Shaping a nanobody against the phosphocarrier protein HPr

The target is HPr from Eubacteriales, a small protein that relays phosphoryl groups in bacterial sugar uptake. The site considered here combines its N-terminal strand with a neighbouring helix near the C-terminus.

Target sequence: MESFTYTIKCEIGIHARPAAMLVKQTQSYTSEVILSAQGKRANAKKLLAVLKLGVSKEVKVTVTLEGPDEAKEAQILEQYFQKNL

Starting nanobody (VHH): EVQLVESGGGLVQPGGSLRLSCAASGRTFDIHAMAWFRQAPGQEREFVAGINLINGRTLYADSVRGRFTNSRDNSKNTLYLQMNSLRAEDTAVYYCAAKEGDSTFVPPTESLYNYWGQGTLVTVSS

Folding the sequences together gives this model.
């Protein structure tokens, strides 16, 4: 299991297009990917789950990866968050 | 602001040993990983070794595994790189880097590191 935290900088948060793009990114991974924020959890490969999480700007999220490629995918996903969210 | 200052570089013969130091100062509370990168003449900067300061996990590049060891002195906010069995291909400027943010891993990706030292030259030559 690998994890990281990130404070969202994107103005609209993880909604609409940012949520869809994040889901597309994580659907390519072999790892299970869980987003946690504000006491809620979501499968990051499921668009409706991510949208229900309701993450806005300035919210700190925890991202957890578990799978055979978790080490590689964790660093790729953290870089993705820094560039896009 | 975090400042990183490397020291301990110099000229050493093949097969020799050297210990690099990286002193961290300033607002270091949010620093959760530190690493060494190196850049040889005409080459891109590459990851050498790193340590997660929270859980103690280490990562080594394949080219240095078994020869180099990361360690730290918590009382001095100092990261060390013990380099043994040095080879000509280890000649490079060695950079210390520090990463903010919680994580369980040590990333070898330089873009994830927030602060960088100015480097210390290591020359391995007979």
């Amino acid at each position: 299991m690998e994890s990281f935290t990130y404070t969202i900088k994107c103005e609209i948060g993880i909604h609409a297009r940012p949520a869809a793009m994040l889901v597309k990114q994580t659907q390519s991974y072999t790892s299970e990917v869980i987003l946690s924020a504000q006491g809620k959890r979501a499968n990051a490969k499921k668009l409706l789950a991510v949208l229900k999480l309701g993450v806005s700007k300035e919210v700190k999220v925890t991202v957890t990866l578990e799978g055979p490629d978790e080490a590689k995918e964790a660093q790729i996903l953290e870089q993705y968050f820094q560039k896009n969210l | 602001e975090v400042q990183l200052v490397e020291s301990g570089g110099g000229l050493v013969q093949p097969g020799g040993s050297l210990r690099l130091s990286c002193a961290a100062s300033g607002r270091t509370f949010d620093i959760h990983a530190m690493a060494w990168f190196r850049q040889a003449p005409g080459q891109e900067r590459e990851f050498v070794a790193g340590i997660n300061l929270i859980n103690g996990r280490t990562l080594y590049a394949d080219s240095v595994r078994g020869r180099f060891t990361n360690s730290r002195d918590n009382s001095k906010n100092t990261l060390y790189l013990q380099m043994n069995s040095l080879r000509a291909e280890d000649t490079a400027v060695y950079y210390c880097a520090a990463k903010e943010g919680d994580s369980t891993f040590v990333p070898p990706t330089e873009s994830l590191y927030n602060y960088w030292g100015q480097g210390t030259l290591v020359t391995v030559s007979s």

Residues are numbered sequentially along each chain, not by an antibody scheme. All structures and binding changes described here are computed, not measured.

The target's strand runs from Met1 to Thr5, and its helix presents Ala74, Gln75, Glu78, Gln79 and Gln82. The binder meets them mostly through CDR3, pairing backbone with the strand and laying side chains against the helix. Binder Arg57 and Lys99 form salt bridges with target Glu2 and Glu78, respectively. Each mutant is made from, and compared with, the working design, meaning the best binder so far.

We begin with p.His32Thr, at a CDR1 histidine that has no steady contact with the target. Predicted binding is reduced, and the mutant cannot be placed reliably on HPr. Contacts do not explain this, though the histidine may help support the binding loops.

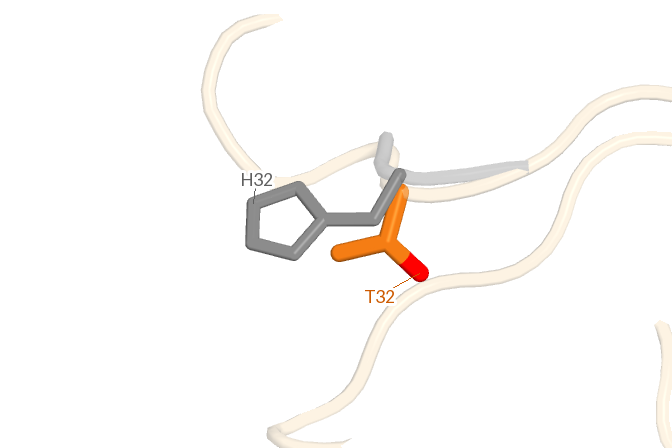
The p.His32Thr edit overlaid on the earlier pose, with the old side chain gray and the new one orange; target residues, blue in these close-ups, are too distant to appear. In every panel, a dashed line is a polar contact in that particular model; the text counts only contacts that most of the models share.

In CDR3, p.Ser103Ala removes the hydroxyl from a serine resting against target Phe4. The predicted effect is negative. No dependable model of the complex emerges, and since the serine has no hydrogen bond to the target to lose, the cause is unclear.

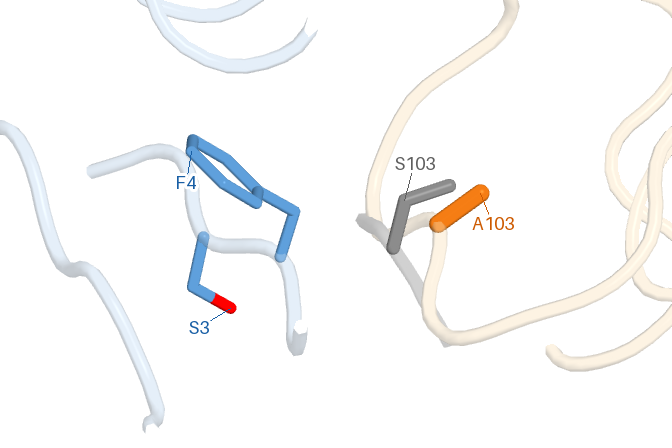
The p.Ser103Ala edit on the earlier pose, beside target Ser3 and Phe4.

At the same serine next to target Phe4, p.Ser103Thr keeps the hydroxyl and adds a methyl group. This edit is expected to reduce affinity, and the binding mode is uncertain. A branched side chain may fit poorly so close to the target's strand.

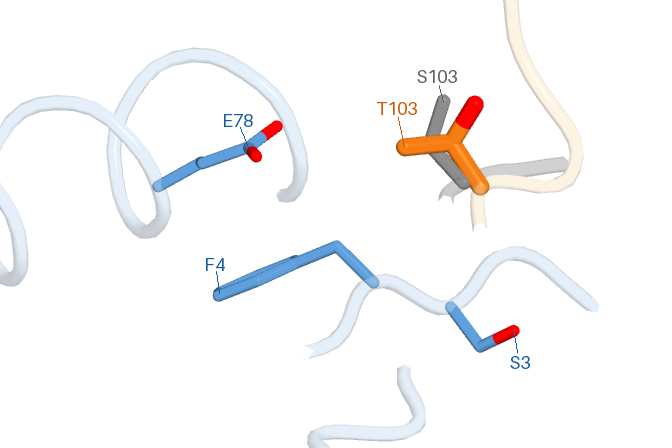
The p.Ser103Thr edit with target Ser3, Phe4 and Glu78.

The pair p.Lys99Leu + p.Phe105Met replaces the lysine bridging to target Glu78 and the phenylalanine lying against target Glu2, Phe4, Ala74 and Gln75. Predicted binding is reduced, with no trustworthy pose. Leucine cannot form a salt bridge and methionine has no ring, so either edit could be responsible.

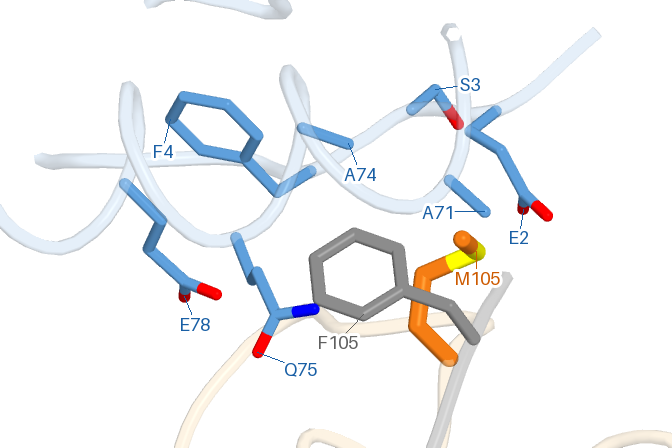
The p.Phe105Met edit on the earlier pose, among target residues including Phe4, Ala74 and Glu78.

With p.Ser111Asp, a serine hydrogen-bonded to target Gln79 becomes an acid. Predicted binding is essentially unchanged. The aspartate only grazes target Gln79, Gln82 and Lys83, which suggests that the serine's hydrogen bond matters little or is offset by the nearby positive charge. The working design keeps serine.

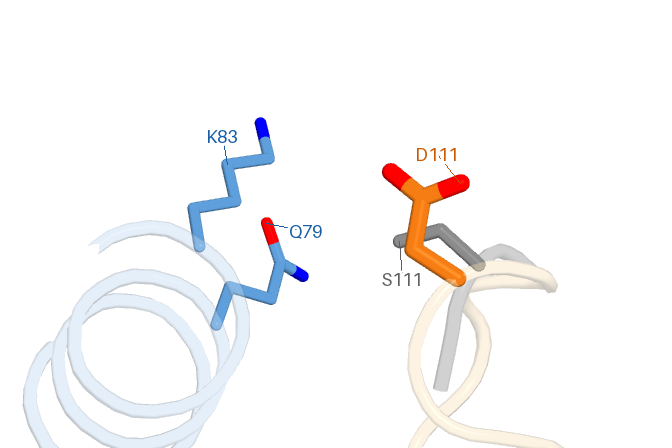
The p.Ser111Asp edit with target Gln79 and Lys83.

Now p.Phe105Met is made alone, exchanging the ring that touches target Glu2, Phe4, Ala74 and Gln75 for a flexible chain. The predicted effect is negative, and the complex again cannot be modelled with confidence. Hydrophobicity alone seems insufficient here: a flat ring probably fills the space between strand and helix better.

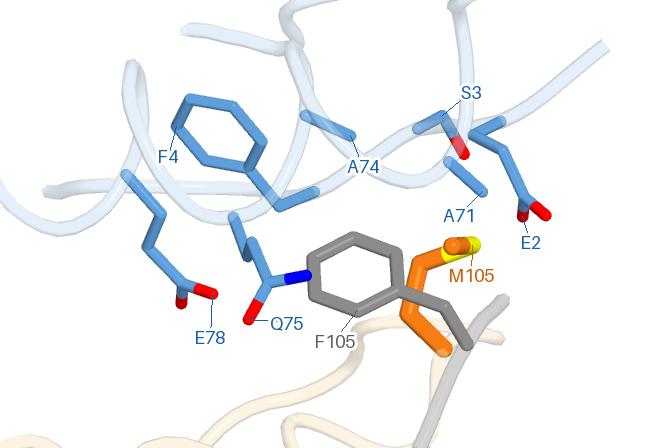
The p.Phe105Met edit on the earlier pose, with target residues including Glu2, Phe4, Ala74 and Gln75.

The edit p.Phe105Tyr adds a hydroxyl to that same ring between the target's strand and helix. It is expected to enhance affinity. The tyrosine keeps the packing against target Glu2, Phe4, Ala74 and Gln75 and gains a hydrogen bond to target Glu78. A ring with a polar tip appears well suited to a hydrophobic patch bordered by an acid. Tyr105 enters the working design.

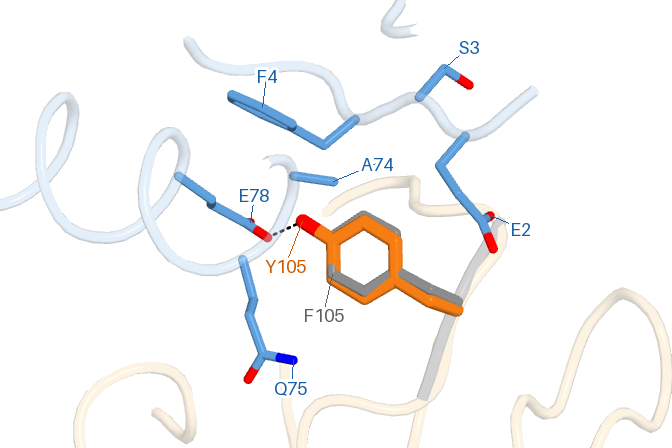
The p.Phe105Tyr edit with target Glu2, Ser3, Phe4, Ala74, Gln75 and Glu78.

Consider p.Gly101Ile, at a CDR3 glycine that makes no lasting contact with HPr. Predicted binding is greatly reduced, and no reliable pose is found. Glycine permits backbone angles and tight turns that isoleucine resists, so the edit may distort the loop just before it reaches the target's strand.

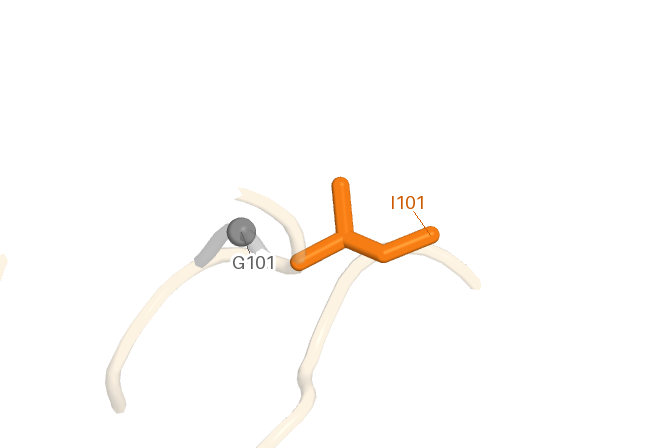
The p.Gly101Ile edit on the earlier pose, with no target residue near enough to draw.

In p.Ser111Leu + p.Leu112Lys, the serine being replaced now only brushes target Gln79 and Gln82, while the leucine lies against target Gln75, Glu78, Gln79 and Gln82. The predicted effect is strongly negative, leaving the binder's placement unresolved. Swapping the leucine's compact nonpolar surface for a charge is a plausible cause, but the added bulk at 111 may also contribute.

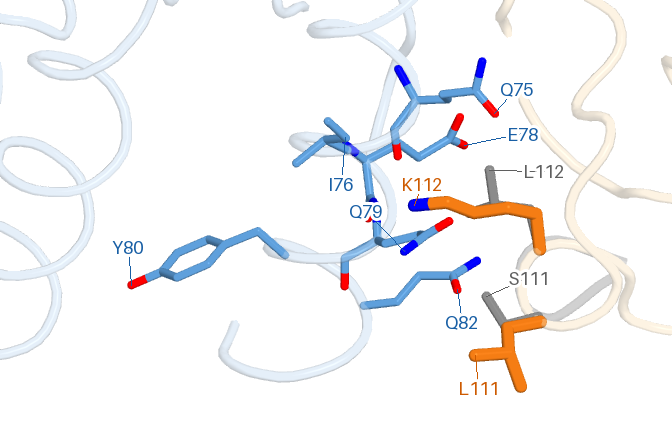
The p.Ser111Leu + p.Leu112Lys edits on the earlier pose, by target residues including Gln75, Glu78, Gln79 and Gln82.

The edit p.Asp102Gln changes a residue whose backbone is hydrogen-bonded to the backbone of target Thr5. Predicted binding is improved. Glutamine keeps that pairing and adds another backbone-mediated hydrogen bond with Thr5, while binder Tyr105 gains one to the backbone of target Ala74. The longer, neutral side chain may let the loop settle more closely on this acid-rich site. Gln102 is carried forward.

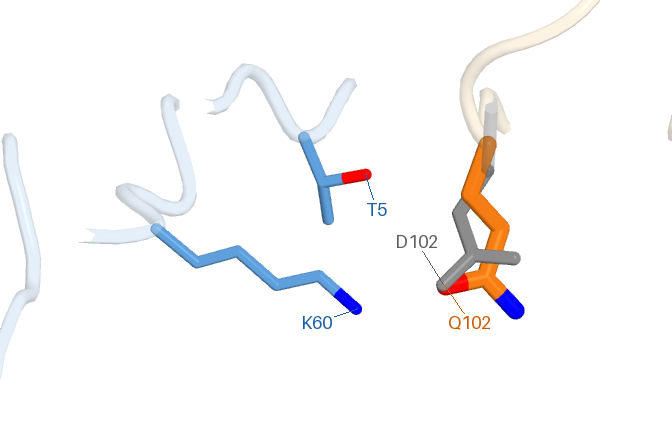
The p.Asp102Gln edit with target Thr5 and Lys60.

Next, p.Ser103Ala + p.Pro108Ile alters the serine against target Phe4 and a proline that now scarcely reaches target Gln75. The pair is expected to enhance affinity. Alanine still packs on Phe4, and the backbone of Ile108 hydrogen-bonds to Gln75. Replacing proline frees a backbone NH, which may account for that bond. Yet Ile108 is not tested alone, and alanine alone was unfavourable in the starting design, so the credit cannot be divided. Both edits join the working design.

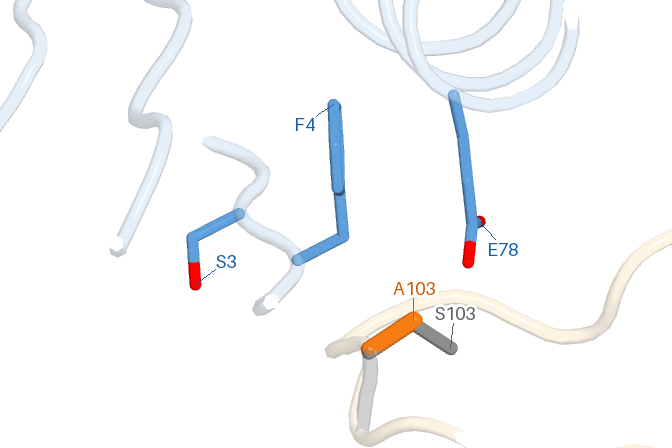
The p.Ser103Ala edit with target Ser3, Phe4 and Glu78.

The mutant p.Tyr105Phe + p.Ser111Asp changes the tyrosine hydrogen-bonded to target Glu78 and the Ala74 backbone, and the serine, which again bonds to target Gln79. Predicted binding is sharply reduced. Asp111 forms a salt bridge with target Lys83, but the binder shifts. It picks up some contacts while losing the Lys99 bridge to target Glu78, the Gln102 backbone pairing with target Thr5 and the Ala103 packing on target Phe4. The new salt bridge apparently cannot make up for these losses.

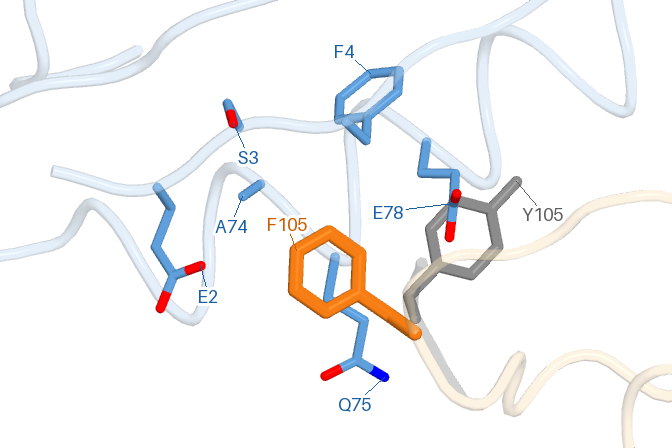
The p.Tyr105Phe edit, with the earlier binder laid onto the new pose, near target residues including Phe4, Ala74 and Glu78.

With p.Thr109Asp, an acid replaces a threonine that leans on target Gln79. The predicted effect is negative, even though aspartate keeps the packing and adds a hydrogen bond to Gln79. Contacts alone do not account for this. Stripping water from a carboxylate may cost more than the bond returns.

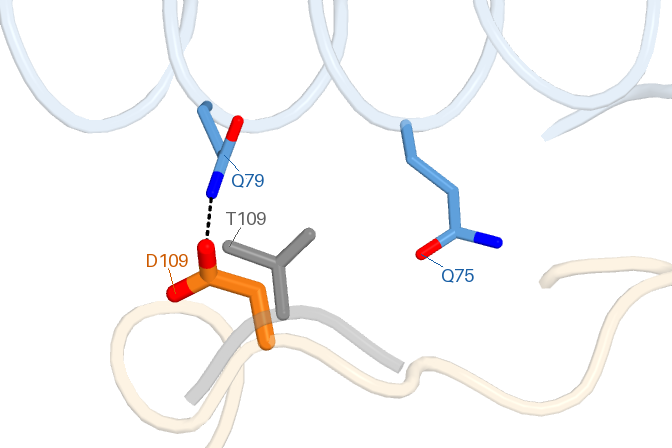
The p.Thr109Asp edit with target Gln75 and Gln79.

Two strand-pairing residues change in p.Gln102Thr + p.Thr104Asn. The glutamine bonds with target Thr5, and the threonine with target Glu2 and the Ser3 backbone. Together the edits are expected to reduce affinity. Backbone pairing survives, Asn104 reaches the backbone of target Met1, and binder Thr109 gains a bond to target Gln75. However, the hydrogen bond to Glu2 and the extra one to Thr5 disappear, and either loss might explain the result.

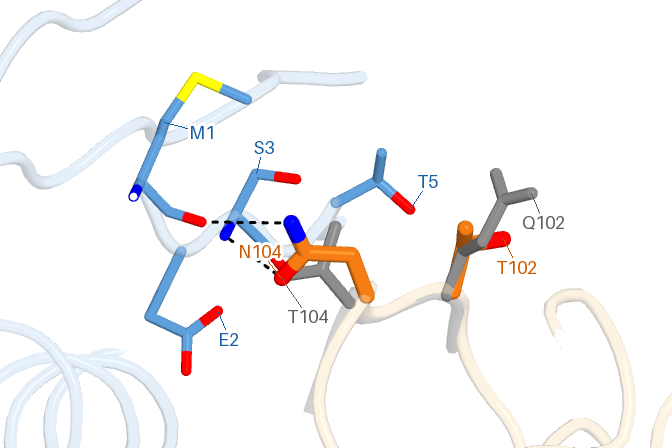
The p.Gln102Thr + p.Thr104Asn edits with target Met1, Glu2, Ser3 and Thr5.

In p.Phe29Asp + p.Thr109Asp, a CDR1 phenylalanine with no stable target contact changes along with the threonine on target Gln79. Predicted binding is reduced. Asp29 stays clear of the target, Asp109 again bonds to Gln79, and binder Tyr105 loses its packing on target Phe4. Since Asp109 is unfavourable by itself, this says little about position 29.

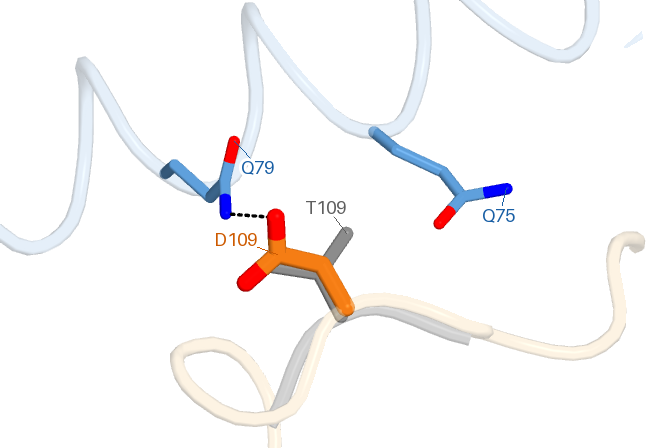
The p.Thr109Asp edit beside target Gln75 and Gln79.

Made singly, p.Tyr105Phe takes the hydroxyl from the residue bonded to target Glu78 and the Ala74 backbone. The predicted effect is strongly negative. The ring keeps its packing, but both hydrogen bonds vanish, and binder Ala103 comes away from target Phe4. This isolates the hydroxyl, which seems to anchor the loop, and its removal could suffice to explain the earlier result with Asp111.

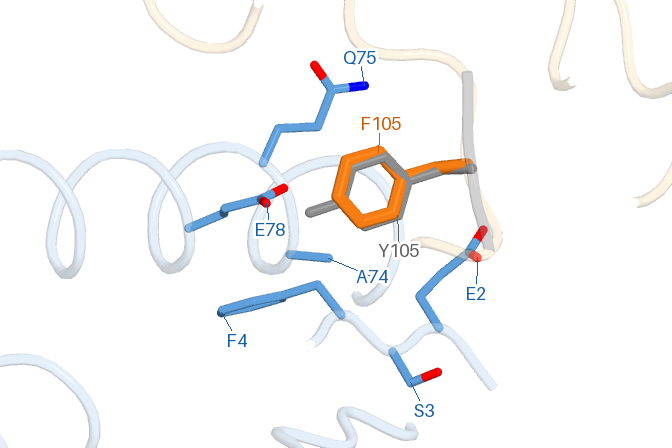
The p.Tyr105Phe edit with target Glu2, Ser3, Phe4, Ala74, Gln75 and Glu78.

In CDR2, p.Arg57Ser shortens the arginine that forms a salt bridge with target Glu2. This is expected to reduce affinity. Serine makes no persistent contact, presumably because it has neither the reach nor the charge to engage the glutamate.

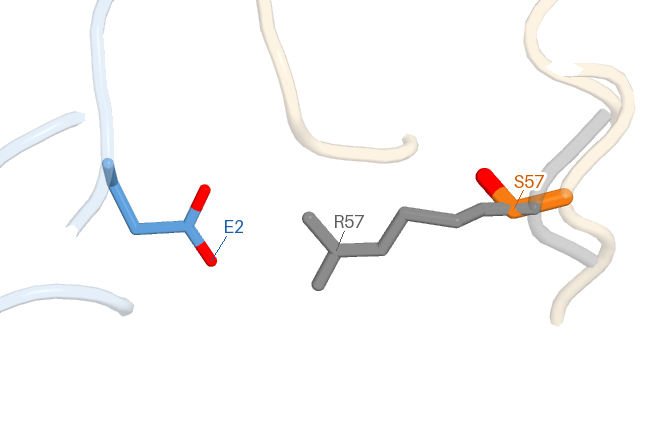
The p.Arg57Ser edit with target Glu2.

The edit p.Leu112Arg puts a positive charge in place of the leucine lying on target Gln75, Glu78 and Gln79. Predicted binding is greatly reduced, and no convincing complex is obtained. As with the earlier mutant carrying lysine here, the inference is that this spot prefers nonpolar packing along the helix side chains, despite the nearby glutamate.

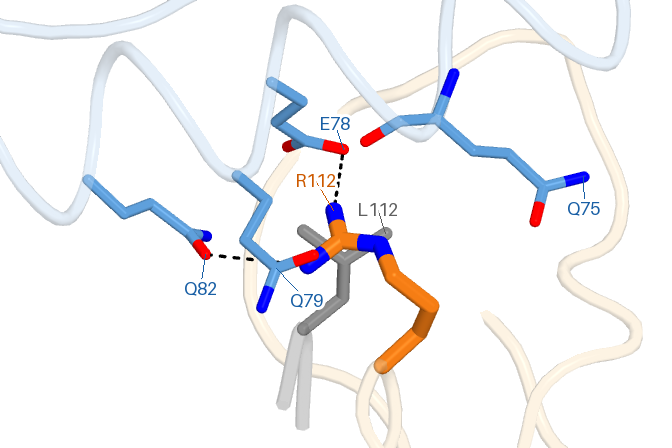
The p.Leu112Arg edit on the earlier pose, with target Gln75, Glu78, Gln79 and Gln82.

The best design overall carries p.Asp102Gln + p.Ser103Ala + p.Phe105Tyr + p.Pro108Ile. Its predicted binding is greatly improved over the start, and its interface is modelled with confidence.

Final nanobody: EVQLVESGGGLVQPGGSLRLSCAASGRTFDIHAMAWFRQAPGQEREFVAGINLINGRTLYADSVRGRFTNSRDNSKNTLYLQMNSLRAEDTAVYYCAAKEGQATYVPITESLYNYWGQGTLVTVSS

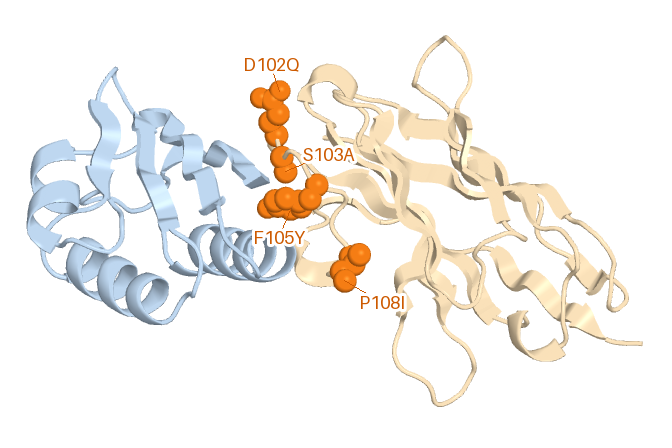
The final complex, with the target pale blue, the binder pale orange and the side chains that differ from the start as orange spheres.

For this target, the predictions favor a CDR3 that pairs with the exposed strand and sets a tyrosine between strand and helix. Binder Tyr105 is the clearest requirement, with its ring on target Phe4, Ala74 and Gln75 and its hydroxyl within reach of Glu78. Along the strand, the favored binder residues are glutamine at 102 for target Thr5, a small residue at 103 for Phe4, and threonine at 104 for Glu2 and Ser3. Along the helix, they are leucine at 112, threonine at 109 and isoleucine at 108, the last supported only together with Ala103. Binder Arg57 supplies a useful positive charge for target Glu2, and Lys99 pairs with Glu78, although it is never changed alone.

The predictions argue against methionine or phenylalanine in place of Tyr105, a basic residue at 112 and an acid at 109, whereas position 111 tolerates an acid in the starting design. They also favor keeping binder Gly101 and His32, which appear to matter without steadily touching the target.